**Supplementary Note: Sequential mutation of an antibody Fv against a bacterial LITAF domain-containing protein**

The surface that the binder covers joins two kinds of terrain. One side is a helix with acidic, polar and aliphatic side chains; the other is a set of loops and strands rich in basic residues, next to a short hydrophobic stretch beside a cysteine. The target is a LITAF domain-containing protein from Bacteria, and the binder is an antibody Fv with a heavy-chain and a light-chain variable domain. All structures and outcomes here are computed, not measured, so real binding could differ from what is described.

Target sequence: MGPQTLFFNRNSFLPFLMMNEIQAAEKLQQFAVDKELPFRETALFGVKCPYCGKSDRIRTLEHPEELKDRFTAEEMKRYSALWMTVAPCGEFLGICKFCLNIIKLLENRRRAEAL

Starting antibody sequence: VH: QVQLQESGPGLVAPSQSLSITCTVSGFSLTDYDVNWVRQPPGKGLEWLGMIDDDGYEDYNSALKSRLSISKDNSKSQVFLKMNSLHTDDTARYYCARVSRASLGYWGQGTTVTVSS VL: DIVLTQSPASLSASVGETVTITCRASGNVNNLFAWYQQKQGKSPQLLVYYADRLADGVPSRFSGSGSGTQYSLKINSLQPDDFGSYYCQHLYGGLGTFGGGTKLEIK

Predicted complex (target, then binder):
């Protein structure tokens, strides 16, 4: 079975795949607050939040592969599906410590871009 | 178990400086943010400022010129300093730890009276 | 700076009644919004985080709601232990502004 089969389940497929990236990012933010993510990342030096303007306060959000075994199978499928909707090209994602907006991280996490 | 405890001078004269120490246990200051909040007698809560896990500070804009927050991670202590005290600075002073984007853990508070 | 306008400032109610306390933010706080209970002589205690999530150990008769600039705390079936003061707070942008408070008294 390919890795792609693990990111979809029948009950979450249609609602989440029909979501735009903004809606998916909101749900990803809610998940991060509830799970206190990121749990091991420090803030990215020299990177300004495109939403609240604070510097040095964006943290890299853990990729689904980094969090396997921390979530139930259903939670992992949901997190992975939301991630794929926001970052379909394998982009790094960040979260601002102070406004909790989900952010795309470009240039090897040196630049933050609003969704 | 997470604990915070404030220790301050009790009575301070106007125009002098206030120093309060928040001693924490059950968590590391390199992992969590601490906020300072005060409450004048019979009045509501007033946010003073914060210091985050990386040492970033921010302050209530109305009080910023008189406030300084610092910490010593190795001693598990956070410090609040306020200069040029007024009698209006009489209050109970709290430190609190952030959890899930909220102040989930509070110290008991320490009362500071500013009086001649 | 985002200002919180909390209402009412005081409220009288009987045991068993349902009450609602409201808080309006002068700008969008992105659900970085919390409610606290403070009993006389005690430190504040977190009731609700992220607008509608109950803190650990808080009875389900408490509920938070709202988004954007409008937020509410509802207390169903008031108990004697619920009388005291309530505060809303946002932490948007690393700043932590409180509302003016609501004193909930027994009628």
């Amino acid at each position: 079975m390919g890795p792609q089969t693990l990111f979809f389940n029948r009950n979450s497929f249609l609602p989440f795949l029909m979501m735009n990236e903004i809606q998916a990012a909101e749900k990803l933010q809610q998940f991060a607050v509830d799970k206190e993510l990121p749990f091991r990342e420090t803030a990215l030096f020299g990177v300004k939040c495109p939403y609240c303007g604070k510097s040095d306060r964006i943290r890299t959000l853990e990729h689904p592969e980094e969090l396997k075994d921390r979530f139930t199978a259903e939670e992992m499928k949901r997190y992975s599906a939301l991630w794929m909707t926001v970052a379909p090209c394998g982009e790094f994602l960040g979260i601002c410590k102070f406004c909790l907006n989900i952010i795309k991280l470009l240039e090897n996490r040196r630049r933050a871009e609003a969704l | 178990q997470v604990q915070l405890q404030e220790s301050g001078p009790g009575l301070v004269a106007p125009s002098q400086s206030l120093s309060i120490t928040c001693t924490v246990s059950g968590f590391s200051l390199t992992d969590y943010d601490v906020n300072w909040v005060r409450q004048p007698p019979g009045k509501g809560l007033e946010w003073l400022g914060m210091i985050d896990d990386d040492g970033y500070e921010d302050y209530n804009s109305a009080l910023k010129s008189r406030l300084s927050i610092s910490k010593d991670n190795s001693k598990s202590q956070v410090f609040l300093k306020m200069n040029s005290l007024h009698t209006d600075d009489t209050a109970r002073y709290y430190c609190a730890r952030v959890s899930r984007a909220s102040l989930g853990y509070w110290g008991q508070g320490t009362t500071v009276t500013v009086s001649s | 700076d985002i200002v919180l306008t909390q209402s009412p400032a005081s409220l009288s109610a009987s045991v068993g009644e349902t009450v609602t306390i409201t808080c309006r933010a002068s700008g969008n706080v992105n659900n970085l919004f919390a409610w606290y209970q403070q009993k006389q002589g005690k430190s504040p205690q977190l009731l609700v985080y992220y607008a509608d999530r109950l803190a650990d150990g808080v009875p389900s008769r408490f509920s938070g709601s709202g988004s954007g600039t409008q937020y509410s705390l509802k207390i169903n079936s008031l108990q004697p232990d619920d009388f005291g003061s309530y505060y809303c707070q946002h932490l948007y942008g690393g700043l932590g502004t409180f509302g003016g408070g609501t004193k909930l008294e027994i009628k």

Residue numbers run sequentially along each chain and follow no antibody numbering scheme. In the starting model, heavy-chain D33, D52, D53 and D54 form salt bridges with target K97, R57 or both, and heavy-chain D58 pairs with target K54. Heavy-chain Y56 lies against target R57 and F98. The light chain covers the helix, where Y49 and Y50 meet target V33 and R53 pairs with target D34. It also reaches the hydrophobic stretch, where L32 and Y92 meet target C99. Each trial below mutates the best design so far.

Trial 1. The mutation is Y to K at position 92 of the light chain, in CDR-L3. The tyrosine rests against target C99. In terms of binding the target, this mutation presumably makes the antibody superior to the starting design, and it is carried forward. The lysine only grazes target F98, and light-chain N30 and L32 both lose their contacts with target C99. The listed contacts therefore do not explain the predicted gain.

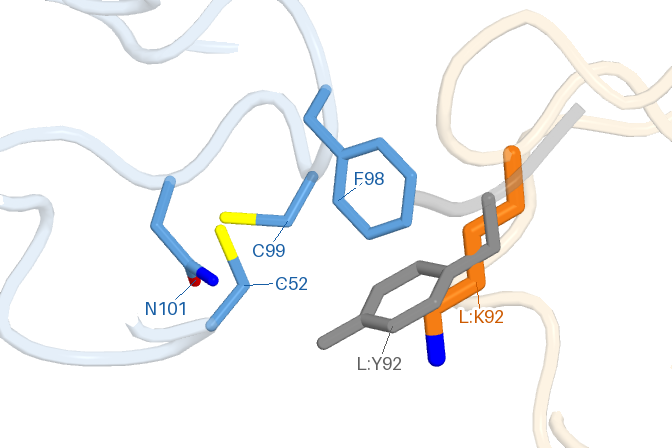
Light-chain Y92K, with the old side chain in gray, the new one in orange and target residues C52, F98, C99 and N101 in blue. Throughout, dashed lines are the polar contacts of just the one model drawn; the text follows the consensus of the predictions, so the two can differ.

Trial 2. The mutation is Y to S at position 50 of the light chain, in CDR-L2. The tyrosine hydrogen-bonds to target Q29 and lies along target Q29, Q30 and V33. In this model, the mutation appears to leave the antibody worse at binding the target, and it is not kept. The serine just reaches target V33, and neighbouring Y49 and R53 lose contacts with the helix. The likely reason is size: serine is too small to cover what the tyrosine covered.

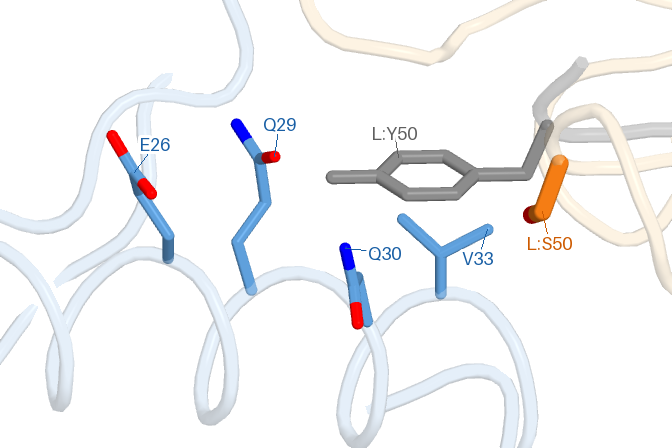
Light-chain Y50S, shown with target residues E26, Q29, Q30 and V33.

Trial 3. The mutation is L to Y at position 32 of the light chain, in CDR-L1, where the leucine sits against target L100. It is expected to lower affinity for the target by a large margin, and the leucine stays. The model finds no reliable placement for the variant, so there are no new contacts to interpret. A bulkier side chain with a polar hydroxyl may suit this aliphatic contact poorly.

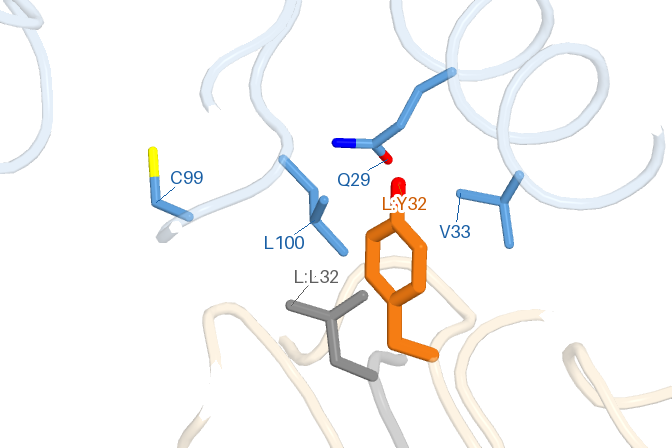
Light-chain L32Y, shown with target residues Q29, V33, C99 and L100.

Trial 4. The mutation is Y to N at position 49 of the light chain, a framework residue beside CDR-L2. The tyrosine lies against target V33 and hydrogen-bonds to target D34. In terms of binding the target, this mutation presumably makes the antibody far inferior to the best design so far, which remains unchanged. The variant has no dependable modelled pose. Asparagine can still hydrogen-bond but lacks the aromatic ring, so the loss of that ring beside V33 is a plausible cause.

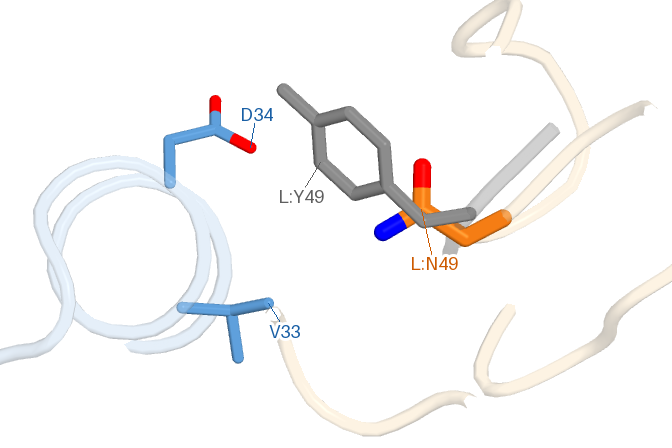
Light-chain Y49N, shown with target residues V33 and D34.

Trial 5. The mutation is D to Y at position 53 of the heavy chain, in CDR-H2. The aspartate forms salt bridges with target R59 and K97, although it also sits near the like-charged target E41. In this model, the mutation appears to leave the antibody much worse at binding the target, and it is dropped. The tyrosine still lies against R59 and K97, but heavy-chain D52 loses its salt bridge with K97. Contact without negative charge is probably a poor exchange beside two basic residues.

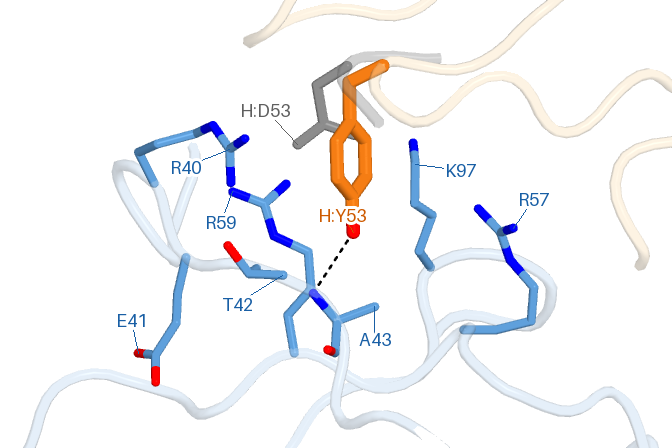
Heavy-chain D53Y, shown with target residues R40, E41, T42, A43, R57, R59 and K97.

Trial 6. The mutation is Y to V at position 56 of the heavy chain, in CDR-H2, where the tyrosine lies against target R57. It is expected to lower affinity for the target, and the tyrosine is retained. The valine still touches R57, and heavy-chain A101 gains a contact with target V33, but heavy-chain D52 loses its salt bridge with K97. Valine's smaller, non-aromatic side chain probably covers the arginine less well.

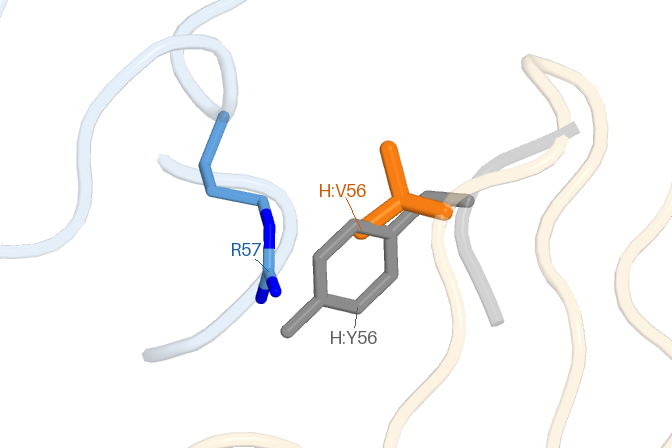
Heavy-chain Y56V, shown with target residue R57.

Trial 7. The mutation is D to E at position 54 of the heavy chain, in CDR-H2. The aspartate forms a salt bridge with target R59. In terms of binding the target, this mutation presumably makes the antibody about on par with the best design so far, so the aspartate stays. The glutamate pairs with target R57 instead and hydrogen-bonds to the backbone of target A43. Both side chains are acidic, which probably explains why the exchange is tolerated.

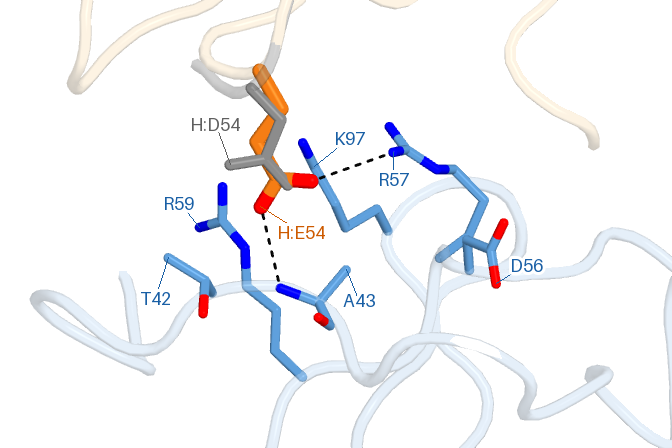
Heavy-chain D54E, shown with target residues T42, A43, D56, R57, R59 and K97.

Trial 8. The mutation is Y to L at position 50 of the light chain, the site also changed in Trial 2. The tyrosine hydrogen-bonds to target Q29 and covers Q29, Q30 and V33. In this model, the mutation appears to leave the antibody better at binding the target, and leucine is carried forward. The pose shifts: the leucine meets target V33 and D34, heavy-chain D54 gains a salt bridge with K97, and light-chain N28 hydrogen-bonds to target E26. Heavy-chain D33 and D53 each lose a salt bridge. Leucine's aliphatic bulk probably suits V33, though the shift makes the cause uncertain.

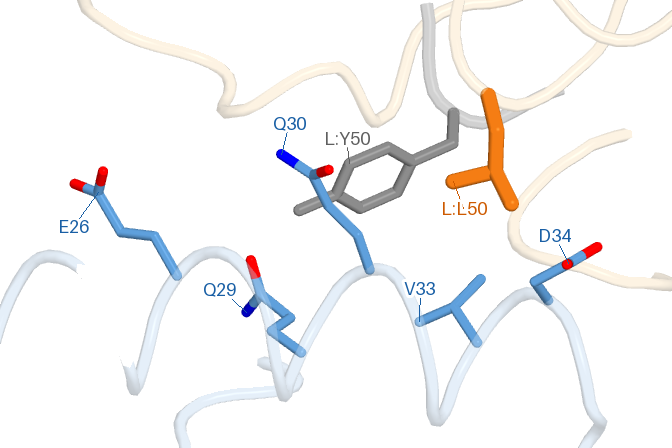
Light-chain Y50L, shown with target residues E26, Q29, Q30, V33 and D34.

Trial 9. Four mutations come together: D to N at position 54 of the heavy chain, and Y to D at 49, L to N at 50 and R to G at 53 of the light chain. Heavy-chain D54 forms salt bridges with target R57, R59 and K97. Light-chain Y49 grazes target D34, L50 meets V33 and D34, and R53 pairs with D34. The set is expected to lower affinity for the target greatly, and none of it is kept. No trustworthy pose emerges. The set removes charges that pair with the target and places a new acid near D34, but the individual contributions cannot be separated.

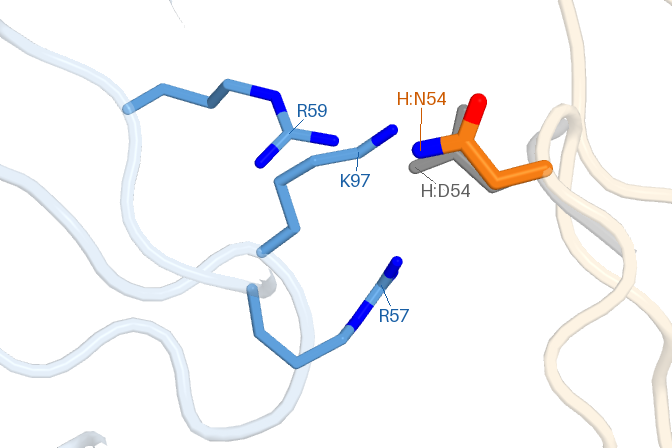
Heavy-chain D54N, with the variant laid onto the earlier design's pose and target residues R57, R59 and K97 shown.

Trial 10. The mutation is D to N at position 52 of the light chain, in CDR-L2, where the aspartate makes no lasting contact with the target. In terms of binding the target, this mutation presumably makes the antibody inferior to the best design so far, and the aspartate stays. The asparagine makes no lasting contact either, so the interface offers no explanation.

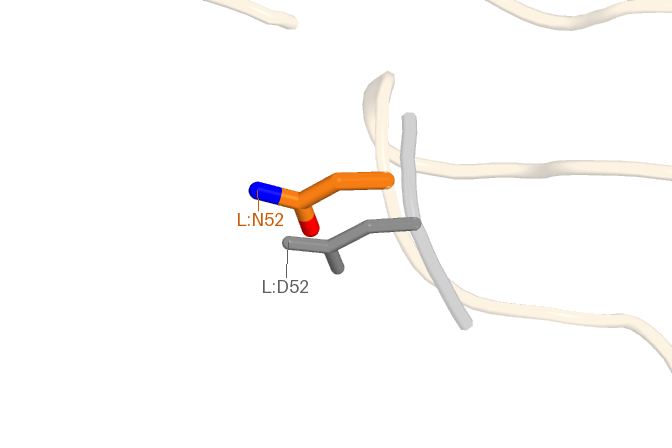
Light-chain D52N, with no target residue close enough to be drawn.

Trial 11. The mutation is R to S at position 53 of the light chain, in CDR-L2. The arginine forms a salt bridge with target D34. In this model, the mutation appears to leave the antibody worse at binding the target, and the arginine is retained. The serine has no stable target contact. Heavy-chain R100 forms a salt bridge with D34 instead, but this does not appear to make up for the lost positive charge at position 53.

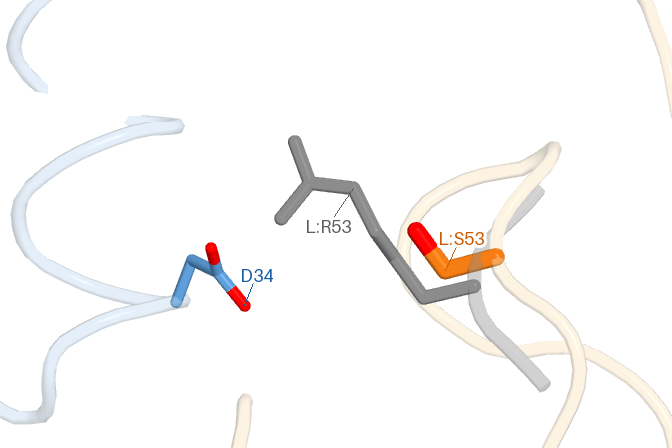
Light-chain R53S, shown with target residue D34.

Trial 12. Four mutations come together: V to P at position 98 of the heavy chain, and L to I at 32, L to G at 91 and G to Q at 93 of the light chain. Heavy-chain V98 and light-chain L91 have no stable target contact. Light-chain L32 meets target V33, and G93 shares a backbone-to-backbone hydrogen bond with target F98. The set is expected to raise affinity for the target, and all four are carried forward. I32 now touches target Q29 and V33, Q93 lies against F98, and light-chain K92 hydrogen-bonds to target N101 and the backbone of C99. Heavy-chain D33 regains its salt bridge with K97, while D54 loses its own. Which mutation matters most is unresolved.

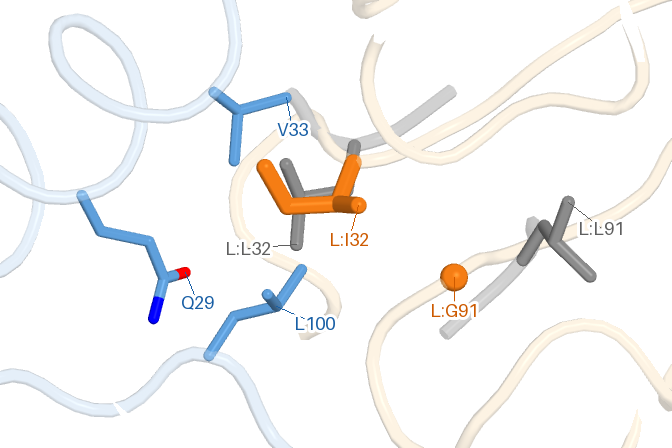
Light-chain L32I and L91G, shown with target residues Q29, V33 and L100.

Trial 13. Four mutations come together: D to N at 52 and D to I at 58 of the heavy chain, and N to I at 31 and G to N at 94 of the light chain. Heavy-chain D52 forms salt bridges with target R57 and K97, while D58 grazes F98. Light-chain N31 brushes Q30, and G94 shares a backbone-to-backbone hydrogen bond with F98. In terms of binding the target, this set presumably makes the antibody far inferior to the best design so far, and it is discarded. I58 and N94 rest against F98 and I31 against Q30, but N52 hardly meets R57, and the salt bridge between heavy-chain D33 and K97 disappears. Added contact may not repay the lost charge pairing, though no single mutation can be blamed.

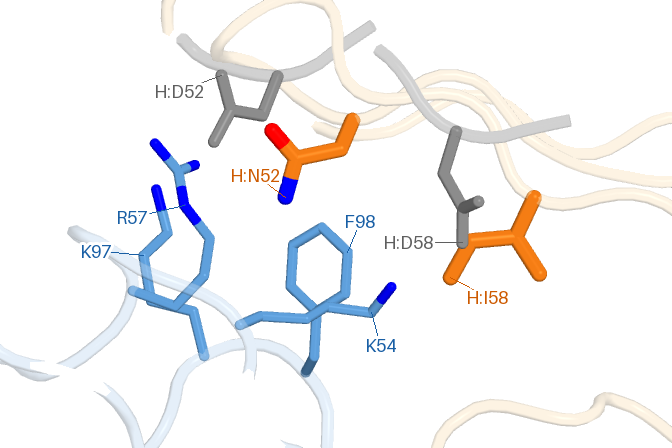
Heavy-chain D52N and D58I, shown with target residues K54, R57, K97 and F98.

Trial 14. Four mutations come together: D to Y at 52, D to N at 53 and R to Y at 100 of the heavy chain, and G to A at 94 of the light chain. Heavy-chain D52 pairs with target R57 and K97, and D53 with K97. Heavy-chain R100 lies against V33, D34 and E36, and light-chain G94 bonds backbone to backbone with F98. In this model, the set appears to leave the antibody much worse at binding the target, and it is not kept. No credible pose is found. Two acids facing basic residues are lost at once, a likely but unisolated contribution.

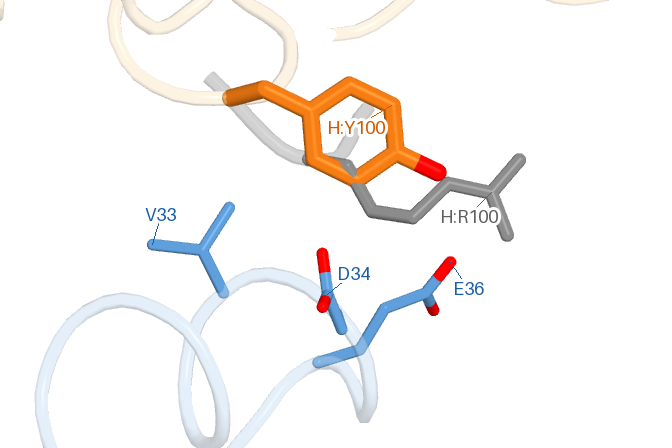
Heavy-chain R100Y, shown with target residues V33, D34 and E36.

Trial 15. Four light-chain mutations come together: L to Y at 50, G to L at 91, K to Y at 92 and Q to G at 93, each restoring the starting residue. L50 meets target V33 and D34, G91 grazes F98 and L100, K92 hydrogen-bonds to N101 and the backbone of C99, and Q93 lies against F98. The set is expected to lower affinity for the target by a large margin, and it is rejected. Y50 regains its contacts with Q29, Q30 and V33, Y92 returns to C99, and G93 recovers its backbone bond with F98. Because these contacts look ample, they do not explain the predicted loss.

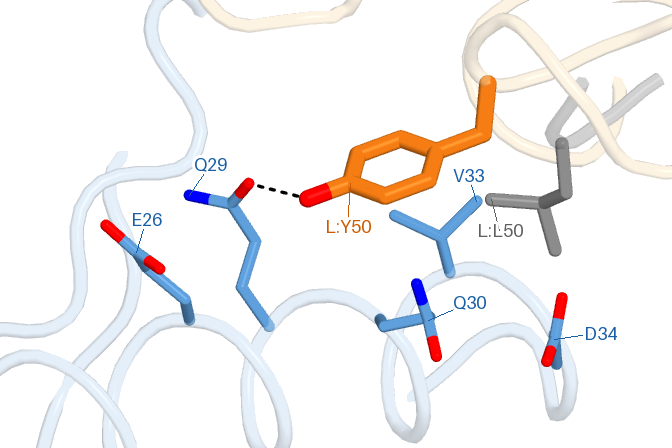
Light-chain L50Y, shown with target residues E26, Q29, Q30, V33 and D34.

Trial 16. The mutation is Y to F at position 56 of the heavy chain, the site also changed in Trial 6. The tyrosine lies against target R57. In terms of binding the target, this mutation presumably makes the antibody about on par with the best design so far, so the tyrosine stays. The phenylalanine keeps the contact with R57, although heavy-chain D33 loses its salt bridge with K97. The aromatic ring probably matters more here than the hydroxyl.

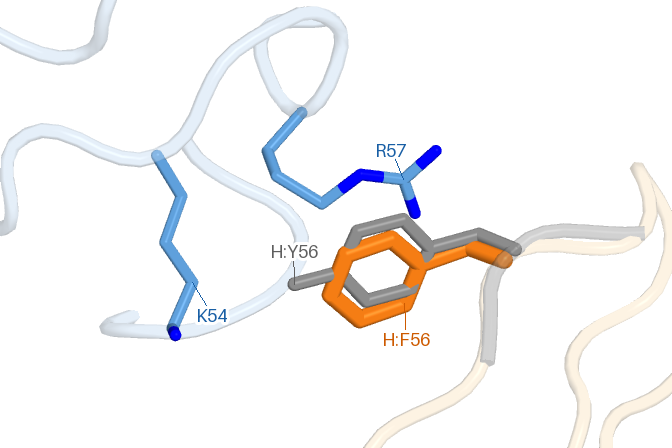
Heavy-chain Y56F, shown with target residues K54 and R57.

Trial 17. Four mutations come together: D to E at 52 and R to Y at 100 of the heavy chain, and I to M at 32 and K to T at 92 of the light chain. Heavy-chain D52 pairs with target R57 and K97, and R100 lies against V33, D34 and E36. Light-chain I32 meets Q29 and V33, and K92 hydrogen-bonds to N101 and the backbone of C99. In this model, the set appears to leave the antibody much worse at binding the target, and it is not adopted. The variant has no dependable pose, so the cause cannot be assigned. Losing the positive charge of R100 beside two acids may contribute.

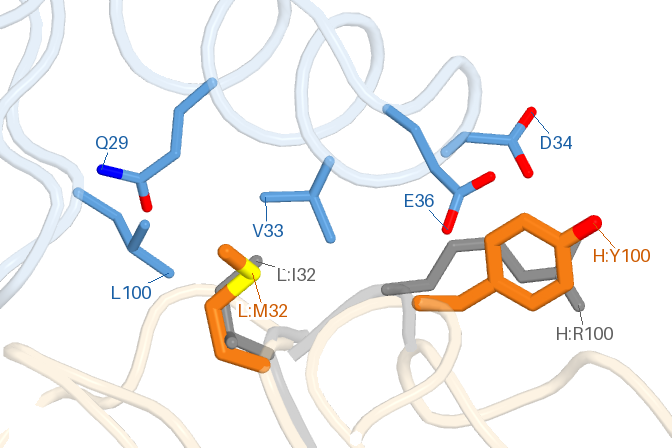
Heavy-chain R100Y and light-chain I32M, with the variant laid onto the earlier design's pose and target residues Q29, V33, D34, E36 and L100 shown.

The best design overall is the one reached in Trial 12. It carries heavy-chain V98P and light-chain L32I, Y50L, L91G, Y92K and G93Q, and is predicted to bind far better than the starting design.

Final antibody sequence: VH: QVQLQESGPGLVAPSQSLSITCTVSGFSLTDYDVNWVRQPPGKGLEWLGMIDDDGYEDYNSALKSRLSISKDNSKSQVFLKMNSLHTDDTARYYCARPSRASLGYWGQGTTVTVSS VL: DIVLTQSPASLSASVGETVTITCRASGNVNNIFAWYQQKQGKSPQLLVYLADRLADGVPSRFSGSGSGTQYSLKINSLQPDDFGSYYCQHGKQGLGTFGGGTKLEIK

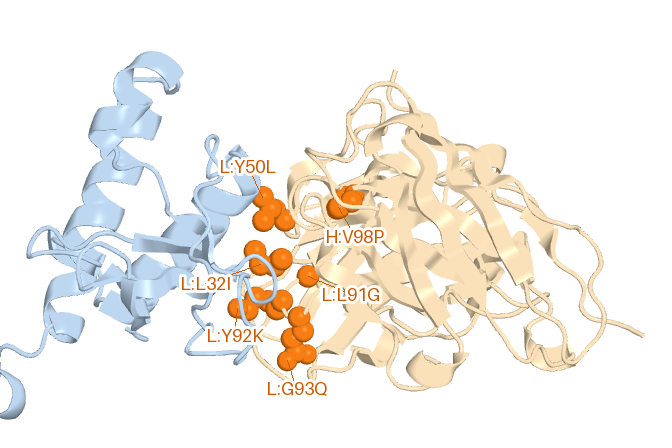
The whole final complex, with the target in pale blue, the binder in pale orange and the side chains that differ from the start as orange spheres.

What this target wants from a binder, as far as the predictions show, is negative charge from the heavy chain against its basic patch of R57, R59 and K97. Heavy-chain D33, D52, D53 and D54 supply it. The evidence is clearest at position 53, where tyrosine alone is predicted to be very costly. Position 54 accepts glutamate, so the charge seems to matter more there than the exact side chain. Changes at 52 were tried only within losing sets, so keeping that aspartate is prudent rather than proven. At position 56 the predictions favor an aromatic residue over R57, with or without a hydroxyl.

On the helix side, the predictions favor a mid-sized aliphatic residue at light-chain position 50, near V33. Leucine outperforms tyrosine, and serine is too small. Position 49 favors its tyrosine, and position 53 an arginine to pair with D34. Position 32 suits leucine or isoleucine; tyrosine is best avoided there, while methionine was tested only in a losing set.

Near F98, C99 and N101, lysine at light-chain position 92 is favored, although its first contacts did not show why. Glutamine at 93 belongs to a winning set, without separate proof. Glycine at 94 is the cautious choice, since both replacements came in losing sets, as did both trials of tyrosine in place of heavy-chain R100. Light-chain D52 also merits keeping, for reasons the contacts do not reveal. Above all, the predictions advise against giving up charges that pair with the target merely to gain surface contact.